# Side-chain swaps in an antibody against GABARAPL2

A lone arginine interrupts a run of hydrophobic residues in a helix near the end of this target, a form of gamma-aminobutyric acid receptor-associated protein-like 2 (GABARAPL2).

Target sequence: MKWMFKEDHSLEHRCVESAKIRAKYPDRVPVIVEKVSGSQIVDIDKRKYLVPSDITVAQFMWIIRKRIQLPSEKAIFLFVDKTVPQSSLTMGHALREGKKMKMDYLYVAYSGENHFWLLRAIAG

Starting antibody variable domains: VH: QVQLVQSGAEVKKPGSSVKVSCKASGGTFTNYVISWVRQAPGQGLEYLGWIFLDQLITKYNEKFKGRVTITADKSTSTAYMELSSLRSEDTAVYYCARKELTMDPDKNEQYWGQGTMVTVSS VL: DVVMTQSPLSLPVTLGQPASISCRSSQSLVDIDGDNYLYWFQQRPGQSPRRLIYKASNRSSGVPDRFSGSGSGTDFTLKISRVEAEDVGVYYCMQALQFPPTFGQGTKLEIK

A model of the two together, with the target as the first chain:
């Protein structure tokens, strides 16, 4: 996946900014949210979030669903470090599980259930 | 080390139902999909459907139209496949298979259960 | 549903010799990104299926390099460069472009 935020900002700038945010807000996680390339789900209008470290992935999914006005019958999939984290993990744990670069932002990709690569690869 | 352990063999009468379990053990904190496939004796493979355990989202092969139900218990990491209104043609080995739900699922290991023989006879 | 047709259905092979299995689909398996959603599985006697090849030509982890897949669109081939005793079993192609995934009839590989 190609991250627009990474195209727009160097690694050095992202890490410096994220480190400053974490120092100022030690109980929060700076998060970048972007749609998986080619997914047919609605694009999110805001990509930068400052999220309490103790809320769950499930609670953050709900925030994203509201932001893109996703109908209740449609599924959303969140990806951290190319994997789907357990919904019961906290965002703080998701940062630890999904990221080796501890100073960068936590990157969360989202996709809808109609994304063809997801449907095709599940069976294979 | 990921293992998928299925419930034991079953003998059923026509018209009844069978529920096969598939318990995943080991692995990471990531989520996965459990697929169900069957194989009649001496025959090829047939895809039944899948379940995404965390959100309990399912998709079914229309061929089985209301006869197959796939469920899961997230607390035990166990998926279930129930087939109702059994016919002799439903005699088969039923397999579960697991894939982690990632952006490139094909590169992840695919794990298979040992199979569950279901025999439908009067 | 997409129909998958394998040939041959029975393939007796002498140890150390090559084997080739053909698979044809009723529709193209190429997606808009150019990937072929064609998969090869091996089922040894008494065992669960095992994926050998994904997306037509990519070997799964732990699969020996004597196995190779090729082809595009509707015509695909699985090759074993030198058949070993452990290769005995049934080989299936499967398409995953359109749900439900569908399998070929299987090719039984035997040592003669």
């Amino acid at each position: 996946m190609k991250w627009m935020f990474k195209e727009d900002h160097s690694l050095e700038h992202r890490c410096v900014e994220s480190a400053k945010i974490r120092a100022k807000y030690p109980d929060r996680v700076p998060v970048i949210v972007e749609k998986v390339s080619g997914s047919q789900i609605v694009d999110i209008d805001k990509r930068k979030y400052l999220v309490p470290s103790d809320i769950t992935v499930a609670q953050f999914m709900w925030i994203i669903r509201k932001r893109i006005q996703l109908p209740s019958e449609k599924a959303i999939f969140l990806f951290v470090d190319k994997t789907v984290p357990q919904s019961s993990l906290t965002m703080g744990h998701a940062l630890r599980e999904g990221k080796k670069m501890k100073m960068d932002y936590l990157y969360v990709a989202y996709s809808g259930e109609n994304h063809f690569w997801l449907l095709r690869a599940i069976a294979g | 080390q990921v293992q998928l352990v299925q419930s034991g063999a079953e003998v059923k009468k026509p018209g009844s139902s069978v529920k096969v379990s598939c318990k995943a053990s080991g692995g990471t904190f990531t989520n996965y999909v459990i697929s169900w496939v069957r194989q009649a004796p001496g025959q090829g493979l047939e895809y039944l459907g899948w379940i995404f355990l965390d959100q309990l989202i399912t998709k079914y092969n229309e061929k089985f139209k209301g006869r197959v139900t796939i469920t899961a218990d997230k607390s035990t990491s166990t998926a279930y496949m129930e087939l109702s209104s059994l016919r002799s043609e439903d005699t088969a080995v039923y397999y579960c298979a697991r894939k982690e739900l990632t952006m490139d699922p094909d590169k992840n290991e695919q794990y298979w259960g040992q199979g569950t023989m279901v025999t439908v006879s009067s | 549903d997409v129909v998958m047709t394998q040939s041959p259905l029975s393939l007796p092979v002498t140890l150390g010799q090559p084997a080739s299995i053909s698979c044809r689909s009723s529709q193209s398996l190429v997606d808009i990104d150019g990937d072929n959603y064609l998969y090869w599985f091996q089922q040894r006697p008494g065992q669960s299926p095992r994926r050998l090849i994904y997306k037509a030509s990519n070997r799964s982890s732990g699969v020996p390099d004597r196995f190779s897949g090729s082809g595009s669109g509707t015509d695909f081939t699985l090759k074993i460069s030198r058949v070993e005793a452990e290769d005995v079993g049934v080989y299936y192609c499967m398409q995953a472009l359109q749900f439900p995934p569908t399998f070929g009839q299987g090719t039984k590989l035997e040592i003669k």

All structures and binding outcomes here were predicted by computer, and none was measured. Numbering runs sequentially along each chain, without following an antibody convention.

## Heavy-chain Gln55 to Arg, light-chain Asp33 to Ser

Arginine in place of heavy-chain Gln55, with serine in place of light-chain Asp33, improved predicted binding and became the current lead. The start had no reliably placed complex. Now Arg55 lay against target Met61 and Ser87 and hydrogen-bonded to the Ile76 backbone. Ser33 made no lasting contact, so arginine seemed the likelier contributor.

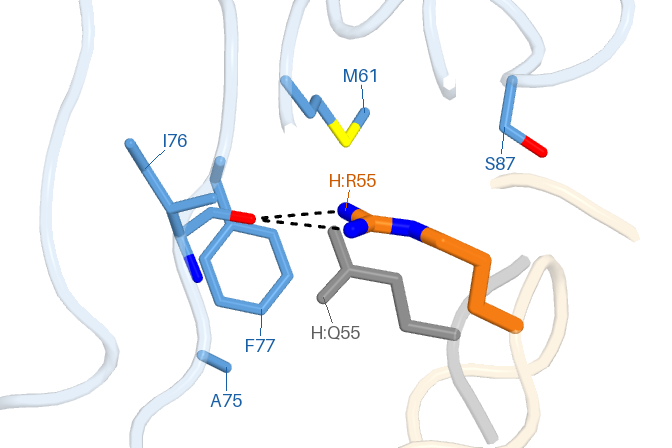
Arginine (orange) in place of heavy-chain Gln55 (gray), with target residues including Met61, Ile76 and Ser87 (blue). These views use one predicted model apiece and draw its polar contacts as dashes; the text counts only contacts that most of the models share.

## Heavy-chain Thr102 to Asp, Asn108 to Ser

Aspartate in place of heavy-chain Thr102 and serine in place of Asn108 scored far below the current lead. Thr102 had grazed target Phe79, Lys82 and Thr83, while Asn108 had no consistent partner. The mutant could not be placed reliably, perhaps because a charge was costly to bury there.

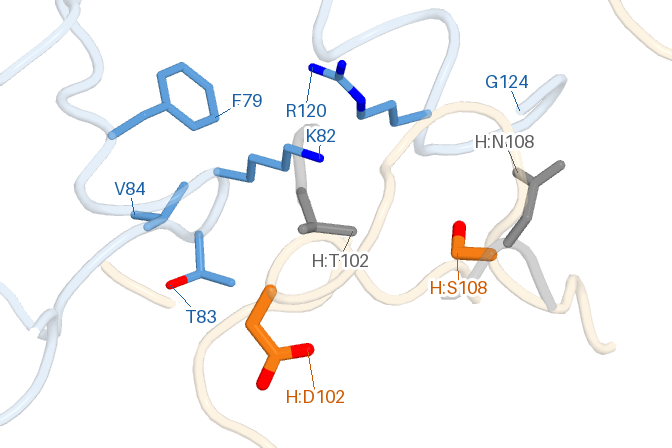
Heavy-chain Asp102 and Ser108 overlaid on the earlier pose, with target Lys82, Thr83 and Gly124.

## Heavy-chain Lys99 to Asp, Met103 to Tyr

With aspartate in place of heavy-chain Lys99 and tyrosine in place of Met103, predicted binding was greatly reduced. Lys99 had rested on target Ala121 and Gly124, and Met103 on Val36, Phe79 and Lys82. No convincing arrangement remained. Either the reversed charge or the bulky ring could have been responsible.

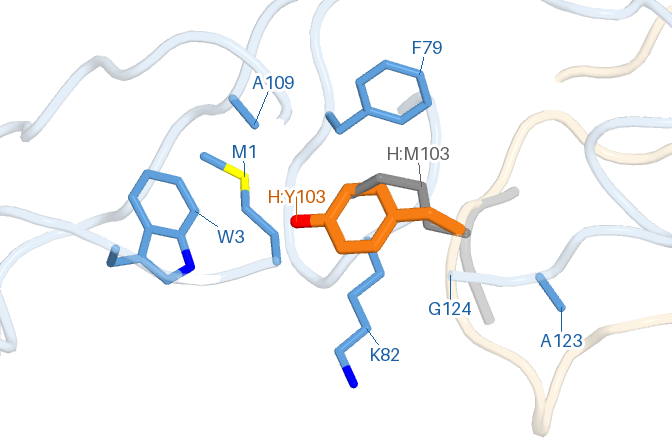
Tyrosine in place of heavy-chain Met103, with target Phe79 and Lys82.

## Heavy-chain Asn31 to Trp, Lys99 to Leu

Tryptophan in place of heavy-chain Asn31 plus leucine in place of Lys99 had a strongly negative predicted effect. Asn31 had only brushed target Val84 and Gln86. Both mutants lacking Lys99 lost a dependable binding mode, suggesting that its positive charge suited the target's carboxyl end.

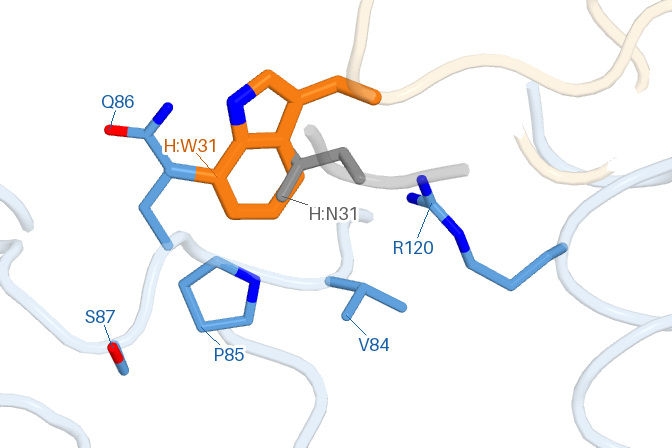
Tryptophan in place of heavy-chain Asn31, with target Val84, Pro85 and Gln86.

## Heavy-chain Trp50 to Leu, light-chain Ser33 to Asp

Leucine in place of heavy-chain Trp50 and aspartate in place of light-chain Ser33 came out ahead in the prediction, and both were kept. Trp50's contact with target Leu118 vanished, and neither new residue found a steady partner. The benefit may have been indirect: heavy-chain Asn31 and Thr102 gained hydrogen bonds to the target's Pro85 backbone and Thr83, respectively.

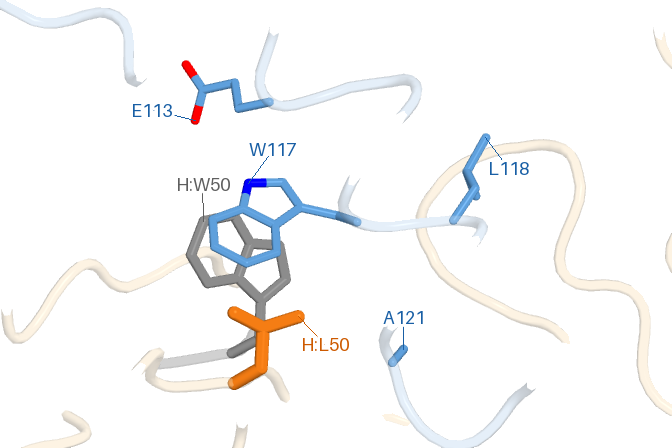
Leucine in place of heavy-chain Trp50, with target Trp117, Leu118 and Ala121.

## Heavy-chain Asn31 to Pro, Leu50 to Asn

Predicted binding was essentially unchanged by proline in place of heavy-chain Asn31 and asparagine in place of Leu50, so neither was kept. Proline cannot donate hydrogen bonds, and it traded those to the target's Val84 and Pro85 backbone for packing, possibly an even exchange. Asn50 merely skimmed target Ala121.

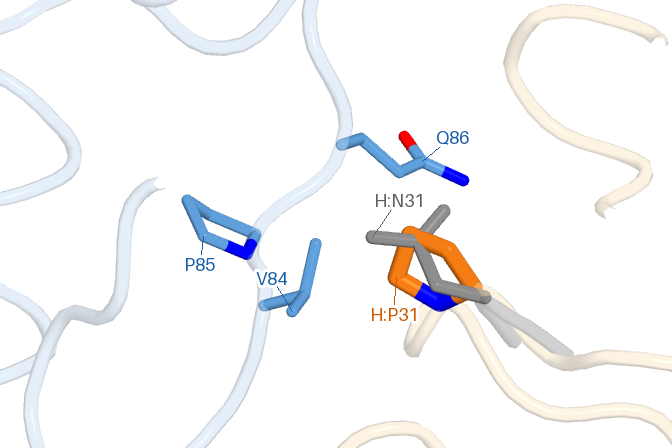
Proline in place of heavy-chain Asn31, with target Val84, Pro85 and Gln86.

## Heavy-chain Phe29 to Asp, Leu50 to Trp

Aspartate in place of heavy-chain Phe29 and tryptophan in place of Leu50 scored above the current lead and replaced it. The antibody shifted. Asp29 settled against polar target Gln86, which phenylalanine had only grazed, and Trp50's broad ring met target Ile122. Heavy-chain Val33 also reached Ile122, and heavy-chain Lys99 hydrogen-bonded to the target's Ala121 backbone. Other contacts were lost, and neither swap could be credited alone.

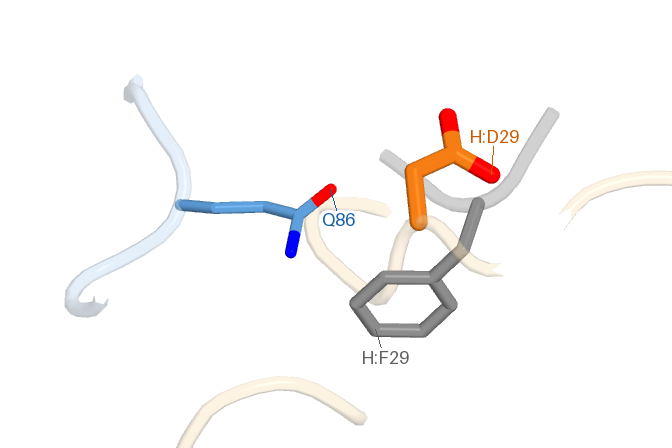
Aspartate in place of heavy-chain Phe29, with target Gln86 and the old binder overlaid on the new pose.

## Heavy-chain Arg55 to Gln, Met103 to Phe

Glutamine in place of heavy-chain Arg55, with phenylalanine in place of Met103, came out far behind in the prediction. The shorter glutamine lost target Met61 and the Ile76 hydrogen bond. Phe103 kept its backbone bond to target Lys82 but exchanged Arg120 and Ala121 for Phe79. Either swap might have hurt.

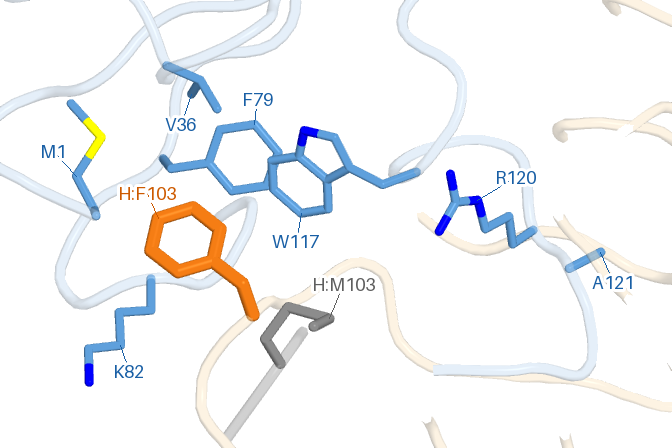
Phenylalanine in place of heavy-chain Met103, with target Phe79, Lys82 and Trp117.

## Heavy-chain Met103 to Phe, light-chain Leu97 to Phe

Phenylalanine in place of both heavy-chain Met103 and light-chain Leu97 scored about level with the current lead, which stayed. Phe103 preserved methionine's contacts and added target Phe79. Phe97 reached target Arg120, while light-chain Asp33 lost its salt bridge there. This apparent tolerance for Phe103 pointed to Arg55 as the previous mutant's main loss.

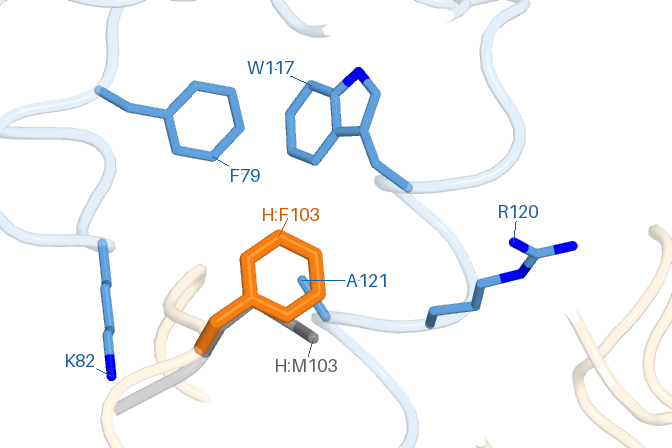
Phenylalanine in place of heavy-chain Met103, with target Phe79, Trp117 and Arg120.

## Heavy-chain Asp54 to Thr, light-chain Tyr39 to Ala

Threonine in place of heavy-chain Asp54 and alanine in place of light-chain Tyr39 reduced predicted binding. Asp54 had hydrogen-bonded to target Ser87 through both its backbone and side chain, and Tyr39 to the target's Gly124 backbone. The antibody moved and neither replacement held contact, plausibly for want of the carboxylate and tyrosine's reach.

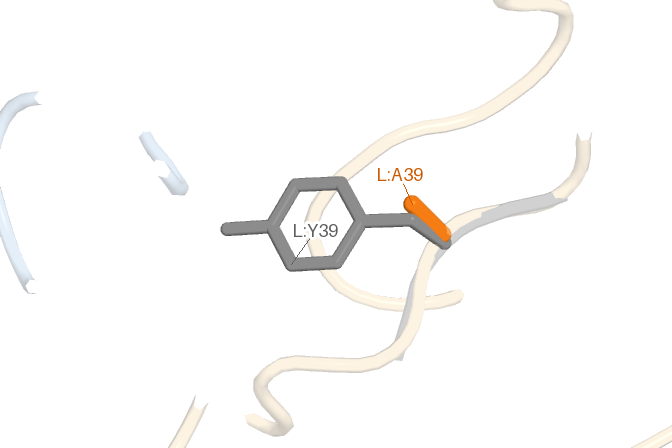
Alanine in place of light-chain Tyr39, with the old binder overlaid on the new pose and no target residue close enough to show.

## Heavy-chain Trp50 to Leu, Thr102 to Asn

For leucine in place of heavy-chain Trp50 and asparagine in place of Thr102, the predicted effect was negative. In a shifted complex, Leu50 still touched target Ile122, but Asn102 lost threonine's hydrogen bonds to target Lys82 and Thr83. Polarity alone seemed insufficient at that position.

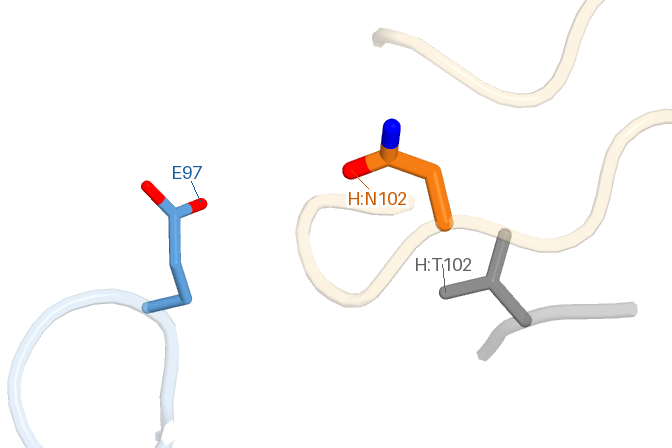
Asparagine in place of heavy-chain Thr102, with target Glu97 and the old binder overlaid on the new pose.

## Heavy-chain Arg55 to Leu, light-chain Gln98 to Glu

The mutant with leucine in place of heavy-chain Arg55 and glutamate in place of light-chain Gln98 scored far below the current lead. Leucine found target Phe77 but left Met61, and its side chain could not hydrogen-bond to Ile76. Glu98 gave up only a faint contact with target Leu119, again implicating the missing arginine.

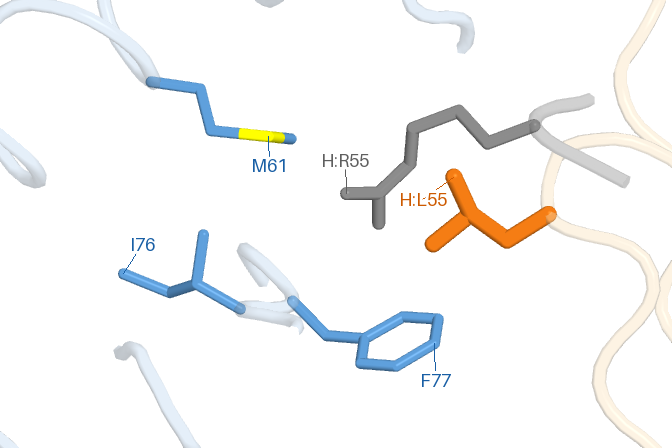
Leucine in place of heavy-chain Arg55, with target Met61, Ile76 and Phe77.

## Light-chain Asp31 to His, Asp33 to Glu

Histidine in place of light-chain Asp31 and glutamate in place of Asp33 left predicted binding about the same and were not kept. Both aspartates had formed salt bridges with target Arg120. Glu33 maintained its bridge, while His31 leaned on target Phe116, perhaps offsetting the lost charge pair.

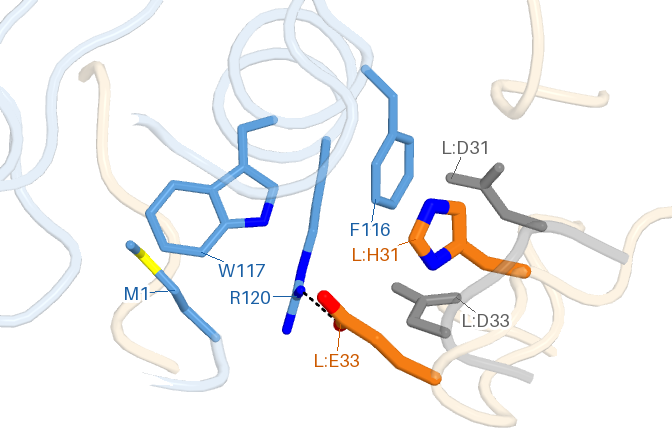
The light-chain His31 and Glu33 swaps, with target Phe116, Trp117 and Arg120.

## Heavy-chain Ser35 to Met, Asp54 to Thr

Methionine in place of heavy-chain Ser35 and threonine in place of Asp54 came out behind in the prediction. The antibody shifted and Met35 pressed against target Ile122, but Thr54 again let go of target Gln86 and Ser87. The added hydrophobic contact apparently did not compensate.

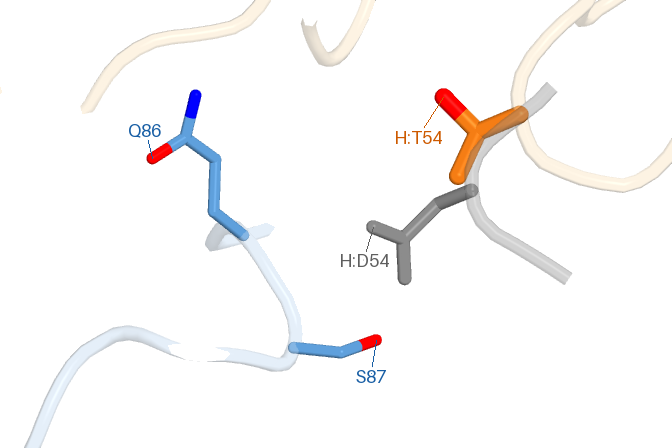
Threonine in place of heavy-chain Asp54, with target Gln86 and Ser87.

## Heavy-chain Leu101 to Val, Thr102 to Gln

With valine in place of heavy-chain Leu101 and glutamine in place of Thr102, predicted binding was reduced. As the complex rearranged, the shorter valine lost target Phe77, Leu118, Ala121 and the backbone bond with Val84. Gln102 lost threonine's hydrogen bonds. This loop probably depended on a close fit.

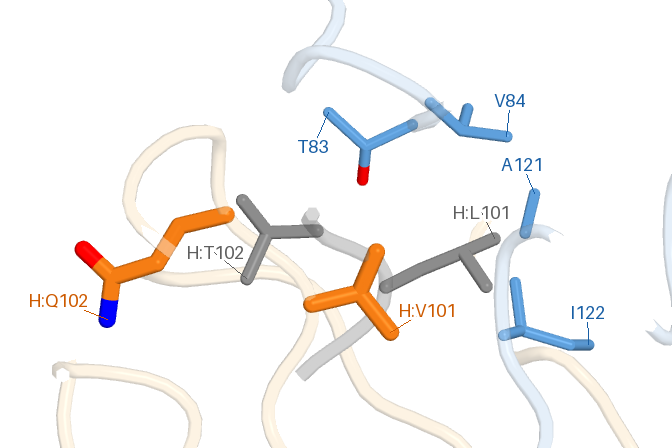
The heavy-chain Val101 and Gln102 swaps, with target Thr83, Val84 and Ile122 and the old binder overlaid on the new pose.

## Heavy-chain Ile57 to Val, Met103 to Phe

Valine in place of heavy-chain Ile57 and phenylalanine in place of Met103 had a negative predicted effect. One carbon smaller, valine no longer reached target Ala75 and Phe77. Phe103 made the same contacts as when it was tolerated, leaving valine the likelier cause.

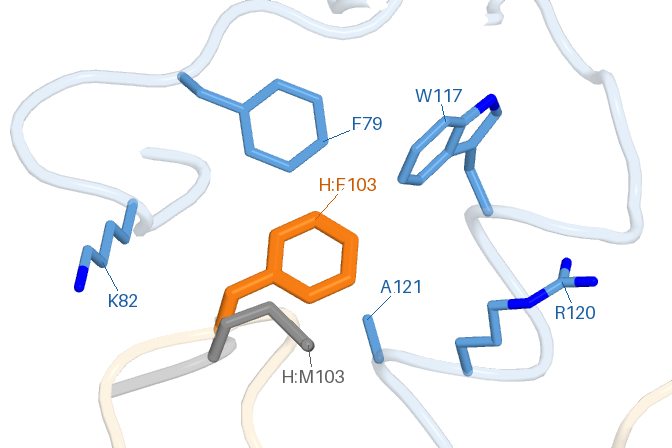
Phenylalanine in place of heavy-chain Met103, with target Phe79, Trp117 and Ala121.

## What the predictions favored

The best design differed from the start by aspartate in place of heavy-chain Phe29 and arginine in place of heavy-chain Gln55. It scored far above the start, with moderate confidence in its modelled interface.

Its sequence: VH: QVQLVQSGAEVKKPGSSVKVSCKASGGTDTNYVISWVRQAPGQGLEYLGWIFLDRLITKYNEKFKGRVTITADKSTSTAYMELSSLRSEDTAVYYCARKELTMDPDKNEQYWGQGTMVTVSS VL: DVVMTQSPLSLPVTLGQPASISCRSSQSLVDIDGDNYLYWFQQRPGQSPRRLIYKASNRSSGVPDRFSGSGSGTDFTLKISRVEAEDVGVYYCMQALQFPPTFGQGTKLEIK

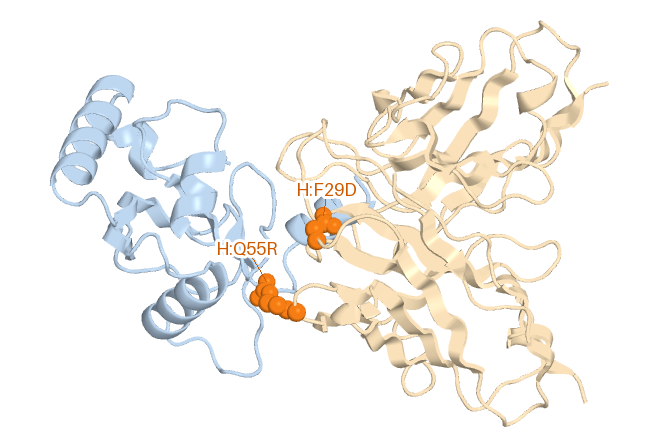
The final complex, with the target pale blue, the binder pale orange and side chains differing from the start as orange spheres.

Along the target's loops, the predictions favored well-placed hydrogen bonds: heavy-chain Arg55 to target Ile76, heavy-chain Asp54 to target Ser87, and heavy-chain Thr102 to target Lys82 and Thr83. Over target Phe77 and the helix, they favored substantial hydrophobic side chains, supplied by heavy-chain Trp50, Ile57, Leu101 and Met103, where phenylalanine also seemed acceptable. An acidic light-chain residue at 31 or 33 suited target Arg120, while heavy-chain Lys99 and light-chain Tyr39 held the helix's end.

Because the swaps came in pairs, these preferences remain inferences. The predictions argued against replacing heavy-chain Arg55, Asp54, Lys99 or Thr102, and against shortening heavy-chain Ile57 or Leu101.